Engineer: A phenylalanine flanked by two glycines marks the loop this minibinder faces on its target, a RICIN domain-containing protein from Nocardiopsis.

Target: MPPLIPDGVYLISCAGADLSIDLSGGGTRPATPLIGRGPHRGDNQKWEVRNVDGVNGVNEFRLRSVLGAVYVGIGFGRRQPLEAAVQPLPMPWSIEPAGPDLFRIRNPFADQSLSLAGDTEGSRLNLPPWEDGALQKWVFEPA

Starting binder: MKKVKMSKIEKLLKELKKELKKDNVESIQDVVDKFISDDDIELNDEEIEDMLQELVNALAEKVENDDQLDKVGRAFSKFAFKLIKLRNQ

Folding the sequences together gives this model.
């Protein structure tokens, strides 16, 4: 089955705010939080999206920073909803349609969807349950 | 929230490092899967964050190619979410 998102480098932007997924500070230290920031198309907003084999035939992807070998994943802190962070091993993400040219980015192991915690510059990315919210929907623009 | 026994975590890390040194990716997945099926895991909230970060860093240092990377990453993610879910109970 062909992958839902072709392998490539993308700017990943929120449907509900003029913010893109950003690796703050441009560093690749494990556990660095992910934030939403106004799109500027710098390398810290560019993500290599690559299809990986899913156990159940579901289209699953890893999302690697173009800056180095760190991947969109999770932090291990106690905040709820769980916060997203880069990690040196990839987490598989299920990327599924969520409207016209819109996608949800879902944890395949739990009811958790990658979301902005707010609609302002610097808002953290976290993993609340799916609520069909505009802050949980994403546009993949080839970069 | 139960305390994770450090001797079990230390044994897991040693076993994973040993299997990674042998370049045996399938064994790594089996070790993690066996560990996450263990109902006797006792968790300590204050230790889980540091333990998961140490483990992910150690596993990442041993991965040598994309097949290992994705398989180890998936196995680790399943382990991490089980512990995080238990921590939140």
């Amino acid at each position: 089955m062909p992958p839902l998102i072709p392998d490539g480098v993308y700017l990943i932007s929120c449907a509900g705010a003029d913010l893109s997924i950003d690796l703050s500070g441009g560093g690749t230290r494990p556990a660095t939080p992910l934030i939403g920031r106004g799109p500027h198309r710098g390398d810290n907003q560019k993500w290599e999206v690559r299809n990986v084999d899913g156990v159940n035939g579901v289209n699953e992807f890893r999302l690697r920073s173009v800056l180095g070998a760190v991947y969109v994943g999770i932090g291990f802190g106690r905040r709820q909803p769980l916060e997203a962070a880069v990690q040196p091993l990839p987490m598989p993400w299920s990327i599924e349609p969520a409207g016209p040219d819109l996608f949800r980015i879902r944890n395949p192991f739990a009811d958790q969807s990658l979301s902005l915690a707010g609609d302002t510059e610097g808002s953290r990315l976290n993993l609340p349950p799916w609520e069909d919210g505009a802050l949980q929907k994403w546009v993949f623009e080839p970069a | 929230m139960k305390k994770v026994k450090m001797s079990k975590i230390e044994k897991l890390l040693k076993e994973l490092k040993k299997e990674l040194k042998k370049d045996n990716v399938e064994s790594i997945q089996d070790v993690v899967d066996k560990f996450i099926s263990d109902d006797d895991i006792e968790l300590n909230d204050e230790e889980i964050e540091d333990m998961l970060q140490e483990l992910v860093n150690a596993l990442a240092e041993k991965v040598e190619n994309d097949d290992q990377l994705d398989k180890v990453g998936r196995a680790f993610s399943k382990f991490a979410f089980k512990l995080i879910k238990l921590r939140n109970q």

How do the two meet?

Analyst: Binder helix 3 lies against the target's Phe76 and Leu89, while helix 4 runs from the target's Arg50 and Arg62 across to its Phe109. Every structure and binding outcome here is a computational prediction, not a measurement.

Engineer: With the starting binder as the running best, what's the likely effect of p.Arg74Ala+p.Phe81Met+p.Ile84Leu?

Analyst: Likely no real change. In helix 4, Ala74 gives up a salt bridge to target Glu60, and Met81 keeps target Ile74 and Phe109 but loses Met91 and Asn107. Leu84 adds target Phe76 to its contact with Leu82, which may compensate. The starting binder stays.

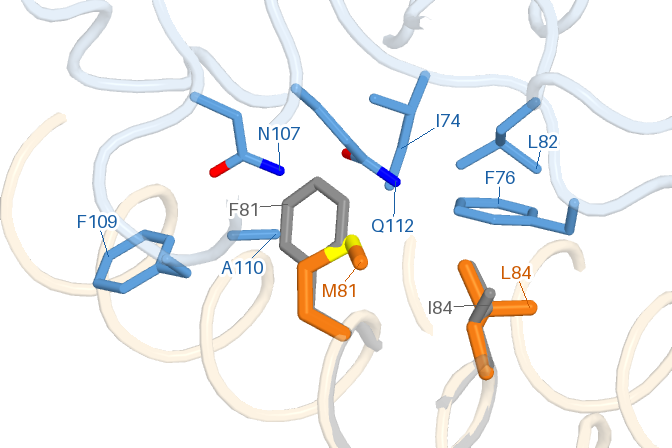
Binder p.Phe81Met+p.Ile84Leu near target Ile74, Phe76, Leu82 and Phe109, with old side chains gray, new ones orange and target residues blue. Here and below, any dashes link polar atoms that lie close in one sampled model; some don't hold up in repeat predictions, and the text doesn't count them.

Engineer: What would you expect from p.Gln53Trp+p.Ser77Asp+p.Ile84Gly?

Analyst: Much weaker binding, probably. In helix 3, Trp53 reaches target Pro30 and Ala31 but loses glutamine's hydrogen bond to target Gln87. Asp77 puts a charge against target Met91, and Gly84 has no side chain to cover target Leu82. Any of these could contribute.

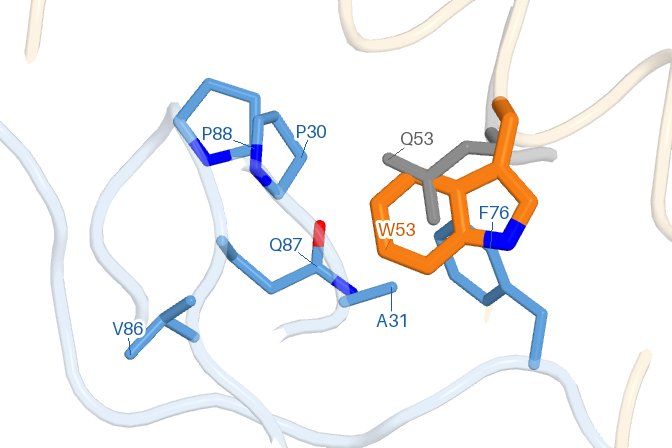
Binder p.Gln53Trp beside target Pro30, Ala31, Phe76 and Gln87.

Engineer: Predict how p.Phe76Leu+p.Lys85Met affects complex formation.

Analyst: It is predicted to be favoured, and this design becomes the running best. The binder's own Phe76 touched target Phe76 and Leu89; leucine keeps only Leu89. Binder Ser77 now meets target Met91, and binder Ala80 meets target Phe76, though binder Phe81 trades target Ile74 and Met91 for Ala110. The smaller side chain may let helix 4 settle differently. Position 85 makes no lasting contact either way, but neither mutation appears alone, so they share the credit.

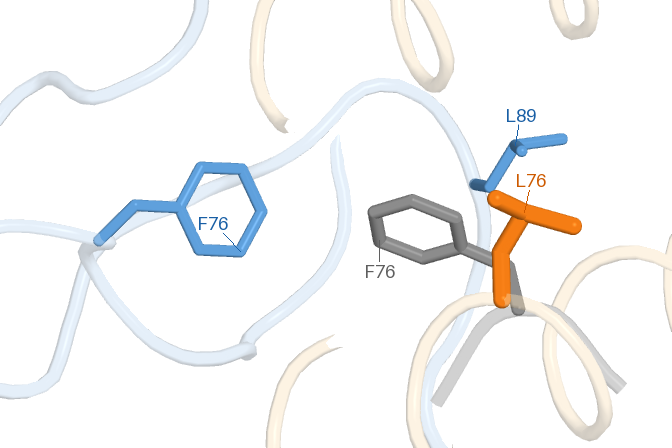
Binder p.Phe76Leu beside target Phe76 and Leu89.

Engineer: How should p.Lys5Leu+p.Arg87His rank against the running best?

Analyst: About level in the predictions, so neither is kept. Binder position 5, in helix 1, is off the interface. Binder Arg87 lay against target Arg78 and hydrogen-bonded to the backbone of target Phe76 and Gly77. Histidine loses all that, suggesting those contacts add little overall.

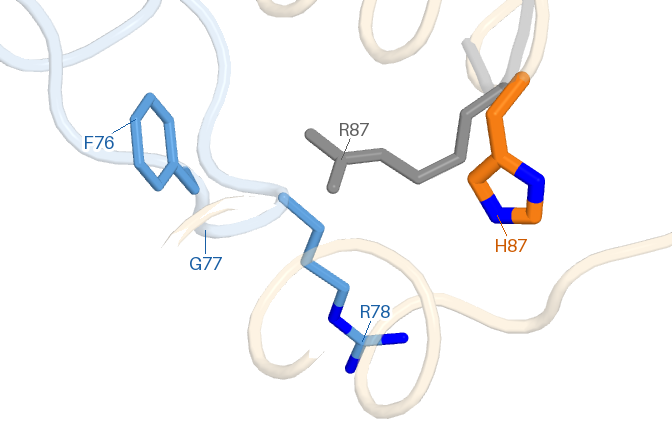
Binder p.Arg87His near target Phe76, Gly77 and Arg78.

Engineer: Does p.Lys5Leu+p.Met51Phe+p.Glu64Lys improve affinity?

Analyst: No, predicted affinity holds steady. None of these positions engages the target before or after. Binder Arg74 picks up target Phe109, without evident benefit.

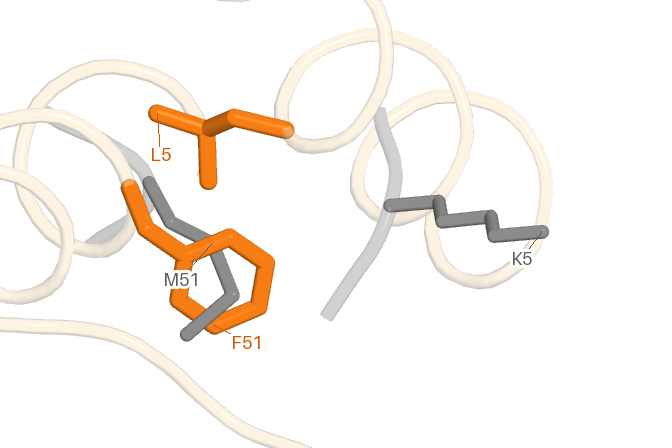
Binder p.Lys5Leu+p.Met51Phe, with the old binder laid onto the new pose and no target residue close enough to draw.

Engineer: What's the likely effect of p.Gln53Ile+p.Arg74Pro?

Analyst: Likely a large loss, with no reliable docking arrangement to inspect. Isoleucine cannot supply Gln53's hydrogen bond to target Gln87, and proline cannot bridge to target Glu60. Since the design with Ala74 coped without that bridge, distortion of helix 4 by proline is a more plausible cost at this position.

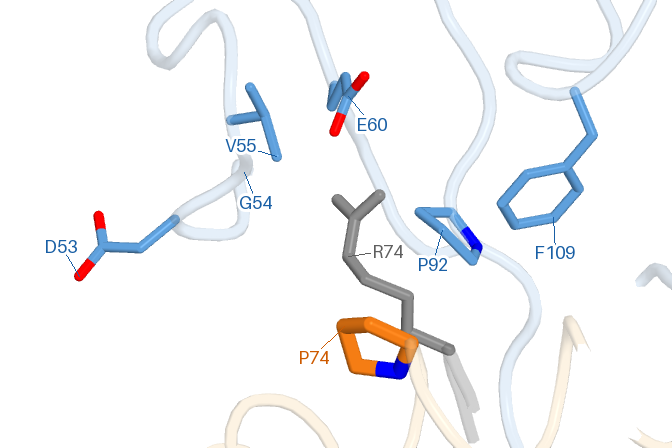
Binder p.Arg74Pro, laid onto the earlier pose, near target Glu60, Pro92 and Phe109.

Engineer: What would you expect from p.Glu49Phe+p.Asp70Phe+p.Arg74Tyr?

Analyst: Expect far weaker binding. The rings do find partners: Phe49 extends from target Phe76 to Gly77 and Arg78, Phe70 meets target Val52 and Pro90, and Tyr74 meets target Val55, Pro92 and Phe109. But the salt bridges from binder Asp66 and Asp70 to target Arg62 vanish, as does Arg74's to target Glu60. Nonpolar contact seems a poor substitute along this charged edge.

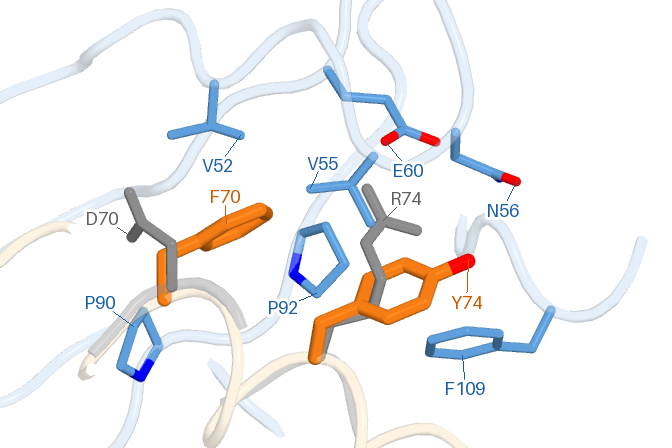
Binder p.Asp70Phe+p.Arg74Tyr near target Val52, Val55, Glu60, Pro90 and Phe109.

Engineer: Predict the outcome of p.Gln53Glu+p.Ala60Leu+p.Ile84Lys.

Analyst: Complex formation is predicted to be disfavoured. Lys84 leaves target Phe76 and hydrogen-bonds to the backbone of target Gly75 and Gly77, while Leu60 keeps alanine's partners, target Pro88 and Leu89. Glu53 loses target Gln87, and binder positions 52, 53 and 56 all release target Phe76. Uncovering that ring probably outweighs the new bonds.

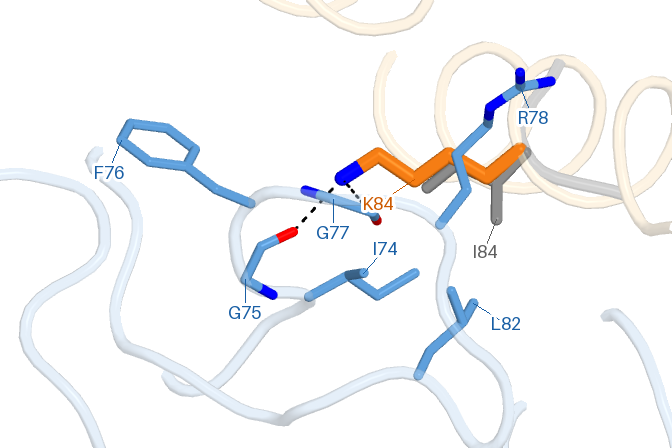
Binder p.Ile84Lys beside target Gly75, Phe76, Gly77, Arg78 and Leu82.

Engineer: Where should p.Glu49Val+p.Gln53Met+p.Gly73Ile rank?

Analyst: Far below the running best, and the prediction settles on no dependable placement. Binder Glu49 and Gln53 both lay against target Phe76, and methionine lacks the amide that bonded to target Gln87. Binder Gly73 just grazed target Leu89 and Pro90, so isoleucine may not fit there.

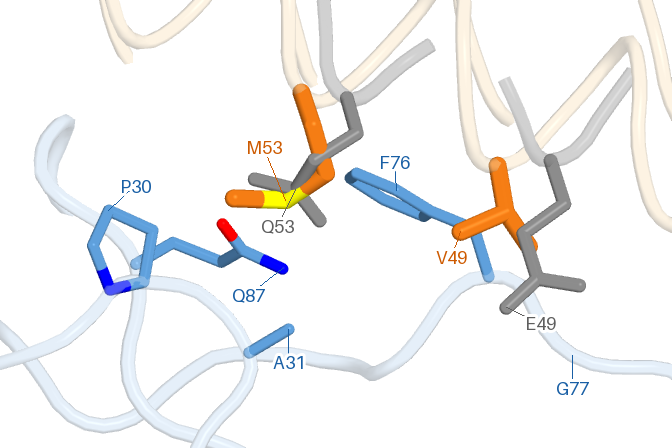
Binder p.Glu49Val+p.Gln53Met, laid onto the earlier pose, near target Phe76, Gly77 and Gln87.

Engineer: Does p.Asp39Lys+p.Lys62Glu+p.Arg87His improve affinity?

Analyst: Yes, predicted affinity improves, and all three join the running best. The contacts don't explain it: binder positions 39, in a loop, and 62, in helix 3, hold nothing on the target, and His87 again gives up arginine's backbone bonds. His87 brought no gain alongside Leu5, so the charge swaps may matter, perhaps through the binder's own stability or longer-range electrostatics.

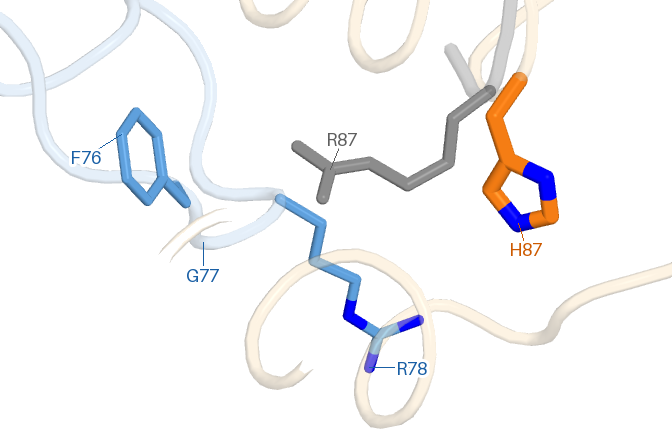
Binder p.Arg87His near target Phe76, Gly77 and Arg78.

Engineer: What's the likely effect of p.Leu43Phe+p.Asp70Val+p.Leu86Lys?

Analyst: Likely little change, so none carries forward. Binder positions 43 and 86 stay off the interface. Val70 keeps target Val52 but drops the salt bridge to target Arg62. Binder Asp66 loses target Arg50 yet still pairs with Arg62, which may be enough.

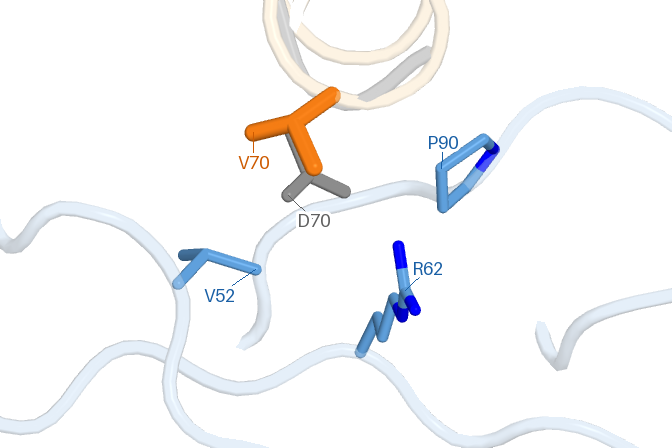
Binder p.Asp70Val near target Val52, Arg62 and Pro90.

Engineer: What would you expect from p.Val63Leu+p.Leu69Lys+p.Val72Ala?

Analyst: Much weaker binding, probably. Binder Leu69 nestled against target Tyr71 and Pro90; lysine leaves both and brings a charge near target Leu89. Ala72 scarcely reaches Leu89, which valine covered, while loop position 63 loses its faint touch there and binder Leu76 slips off it too. The nonpolar seal around that target leucine appears to open.

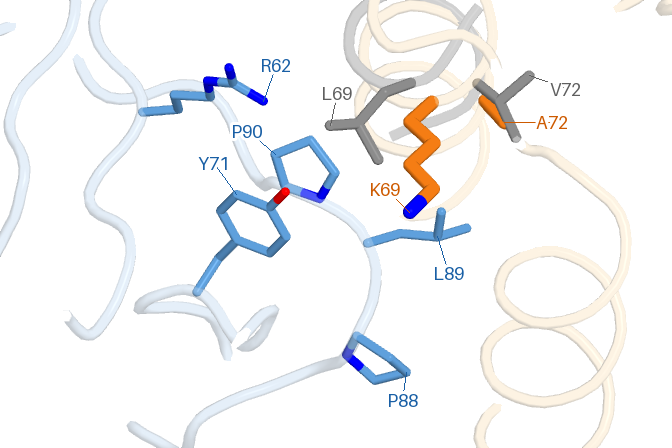
Binder p.Leu69Lys+p.Val72Ala near target Tyr71, Leu89 and Pro90.

Engineer: Predict the outcome of p.Asp23Asn+p.Ile36Leu+p.Asp66Glu.

Analyst: Complex formation is predicted to be unaffected. Binder positions 23 and 36 are off the interface. Glu66 keeps aspartate's salt bridges to target Arg50 and Arg62, so those flexible arginines seem to accept either length of acid.

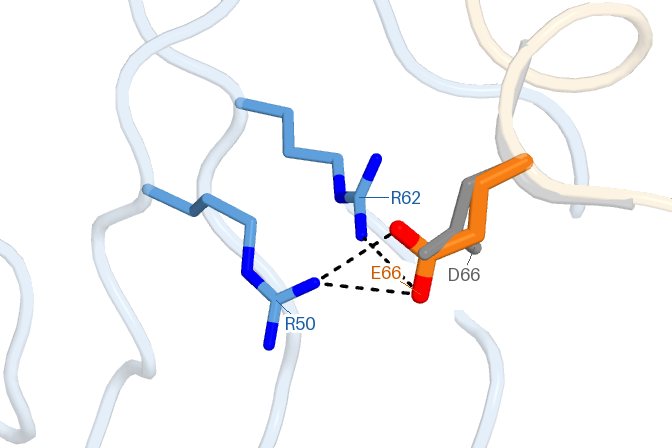
Binder p.Asp66Glu beside target Arg50 and Arg62.

Engineer: How should p.Leu52Ile+p.Asp70Ser+p.Phe81Trp rank?

Analyst: Below the running best, by prediction. Ile52 still touches target Phe76. Ser70 loses target Val52 and has a hydrogen bond to target Arg62 in place of the salt bridge. Trp81 keeps target Phe109 and Ala110 and hydrogen-bonds to Gln112, but loses Leu82. As the design with Val70 managed without the bridge, lost nonpolar packing is the likelier cause.

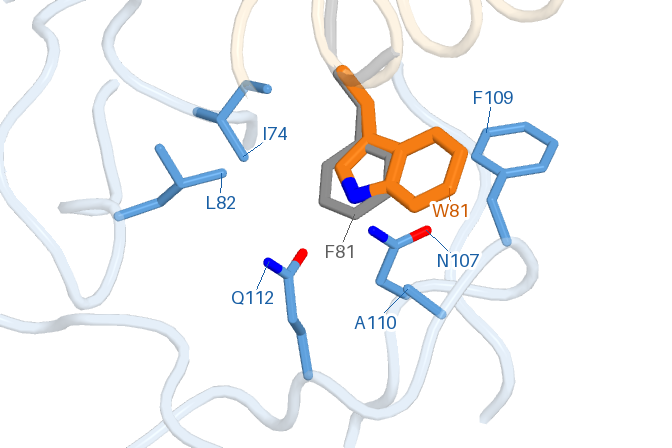
Binder p.Phe81Trp beside target Leu82, Phe109, Ala110 and Gln112.

Engineer: Does p.Leu52Asp+p.Phe81Tyr improve affinity?

Analyst: No, predicted affinity drops sharply. Asp52 still meets target Phe76, but offers a carboxylate to a ring that leucine suited. Tyr81 retains only target Ala110, losing Leu82, Phe109 and Gln112, perhaps because its hydroxyl is hard to accommodate. Both mutations add polarity at greasy spots, and their costs can't be separated.

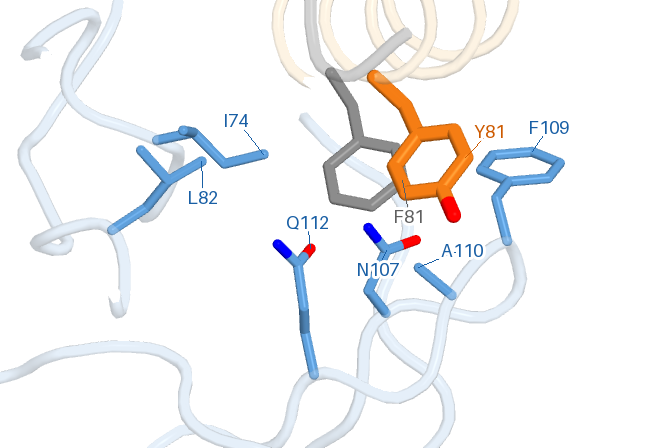
Binder p.Phe81Tyr near target Leu82, Phe109, Ala110 and Gln112.

Engineer: What's the likely effect of p.Leu69Tyr+p.Val72Leu+p.Ile84Val?

Analyst: Likely a loss in binding. Tyr69 adds target Leu89 to Tyr71 and Pro90, and Leu72 stays on Leu89, but binder Leu76 loses its hold there, possibly crowded out. The shorter Val84 keeps target Phe76 and no longer reaches Leu82. Size seems to matter even among hydrophobic side chains.

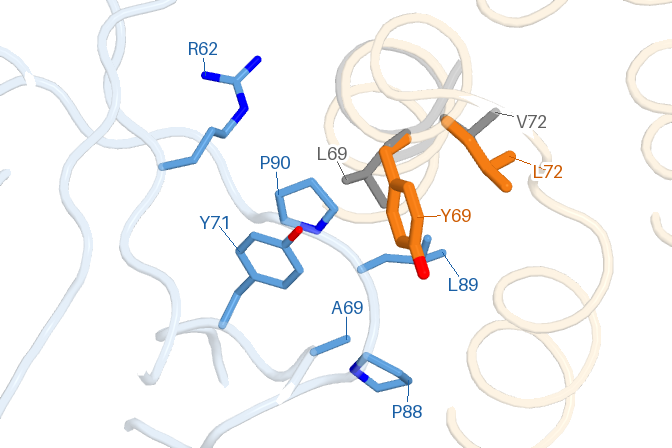
Binder p.Leu69Tyr+p.Val72Leu beside target Tyr71, Leu89 and Pro90.

Engineer: What would you expect from p.Ala58Ser+p.Asp70Val?

Analyst: Expect roughly unchanged binding. Binder position 58 has no target partner. Val70 again keeps target Val52 without bridging to Arg62, and binder Asp66 again loses target Arg50. This supports the idea that both salt bridges are dispensable.

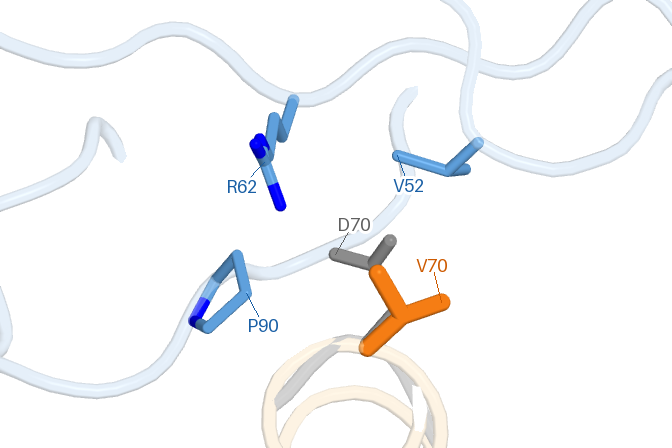
Binder p.Asp70Val near target Val52, Arg62 and Pro90.

Engineer: Predict the outcome of p.Gln53Arg+p.Ala60Thr+p.Leu76Lys.

Analyst: Complex formation is predicted to be strongly disfavoured, and no trustworthy binding mode emerges. Going by the earlier structure, Arg53 replaces the neutral partner of target Gln87, Thr60 adds a polar branch against target Pro88 and Leu89, and Lys76 puts a charge on that same leucine. Each is a plausible liability.

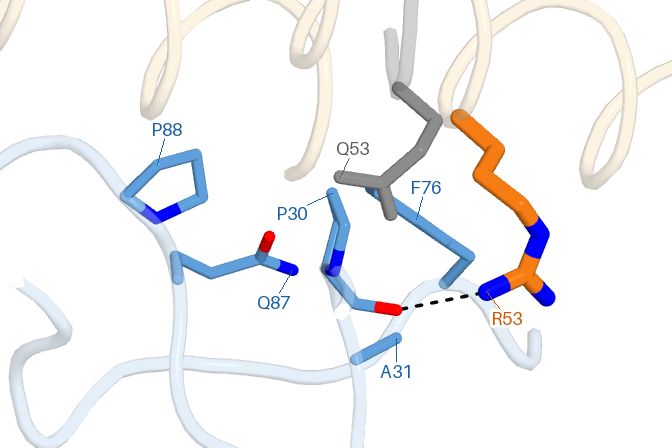
Binder p.Gln53Arg, laid onto the earlier pose, near target Pro30, Phe76 and Gln87.

Engineer: How should p.Asp45Ala+p.Leu52Ile rank?

Analyst: Level with the running best in the predictions, so it isn't adopted. Ala45, in helix 3, still touches target Arg78 but loses aspartate's salt bridge, apparently at little cost. Ile52 keeps target Phe76. Its tolerance here points toward Ser70 or Trp81 as the trouble in the earlier design containing it.

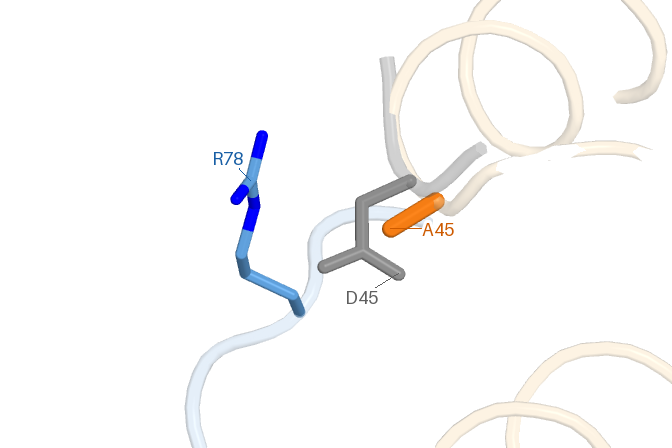
Binder p.Asp45Ala beside target Arg78.

Engineer: Which design is best overall?

Analyst: The one carrying p.Asp39Lys+p.Lys62Glu+p.Phe76Leu+p.Lys85Met+p.Arg87His. It is predicted to bind better than the start, with a confidently modelled interface.

Final binder: MKKVKMSKIEKLLKELKKELKKDNVESIQDVVDKFISDKDIELNDEEIEDMLQELVNALAEEVENDDQLDKVGRALSKFAFKLIMLHNQ

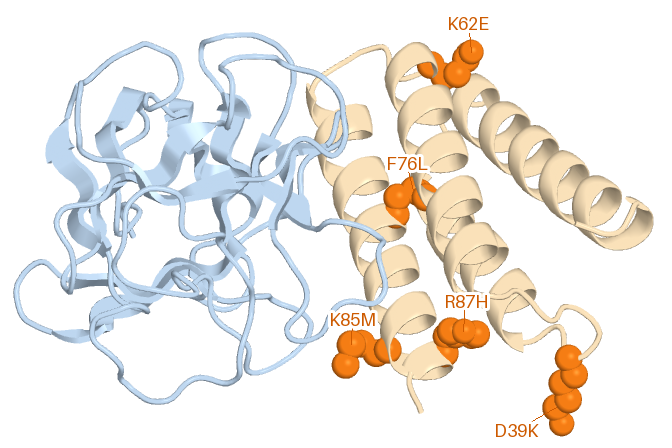
The final complex, with the target pale blue, the binder pale orange and side chains that differ from the start as orange spheres.

Engineer: What does this target want from a binder?

Analyst: The predictions favour snug nonpolar cover for target Phe76, Leu89 and Phe109. Binder Leu52 or Ile52, with Val56, Ala80 and Ile84, surrounds the first. Binder Val56, Ala60, Val72 and Leu76 cover the second, with Leu69 next door on target Tyr71 and Pro90. Binder Phe81 spans target Leu82 and Phe109.

They also favour keeping binder Gln53, the partner of target Gln87: every design replacing it fares worse, though always with other mutations present. Either acid suits binder position 66, facing target Arg62, while the salt bridges from binder positions 45, 70 and 74 each look negotiable.

The designs predicted to suffer suggest what to avoid: charges on the nonpolar patches, proline within helix 4, several aromatics replacing charged residues at once, bulkier rings at binder position 81, and crowding or gaps around target Leu89.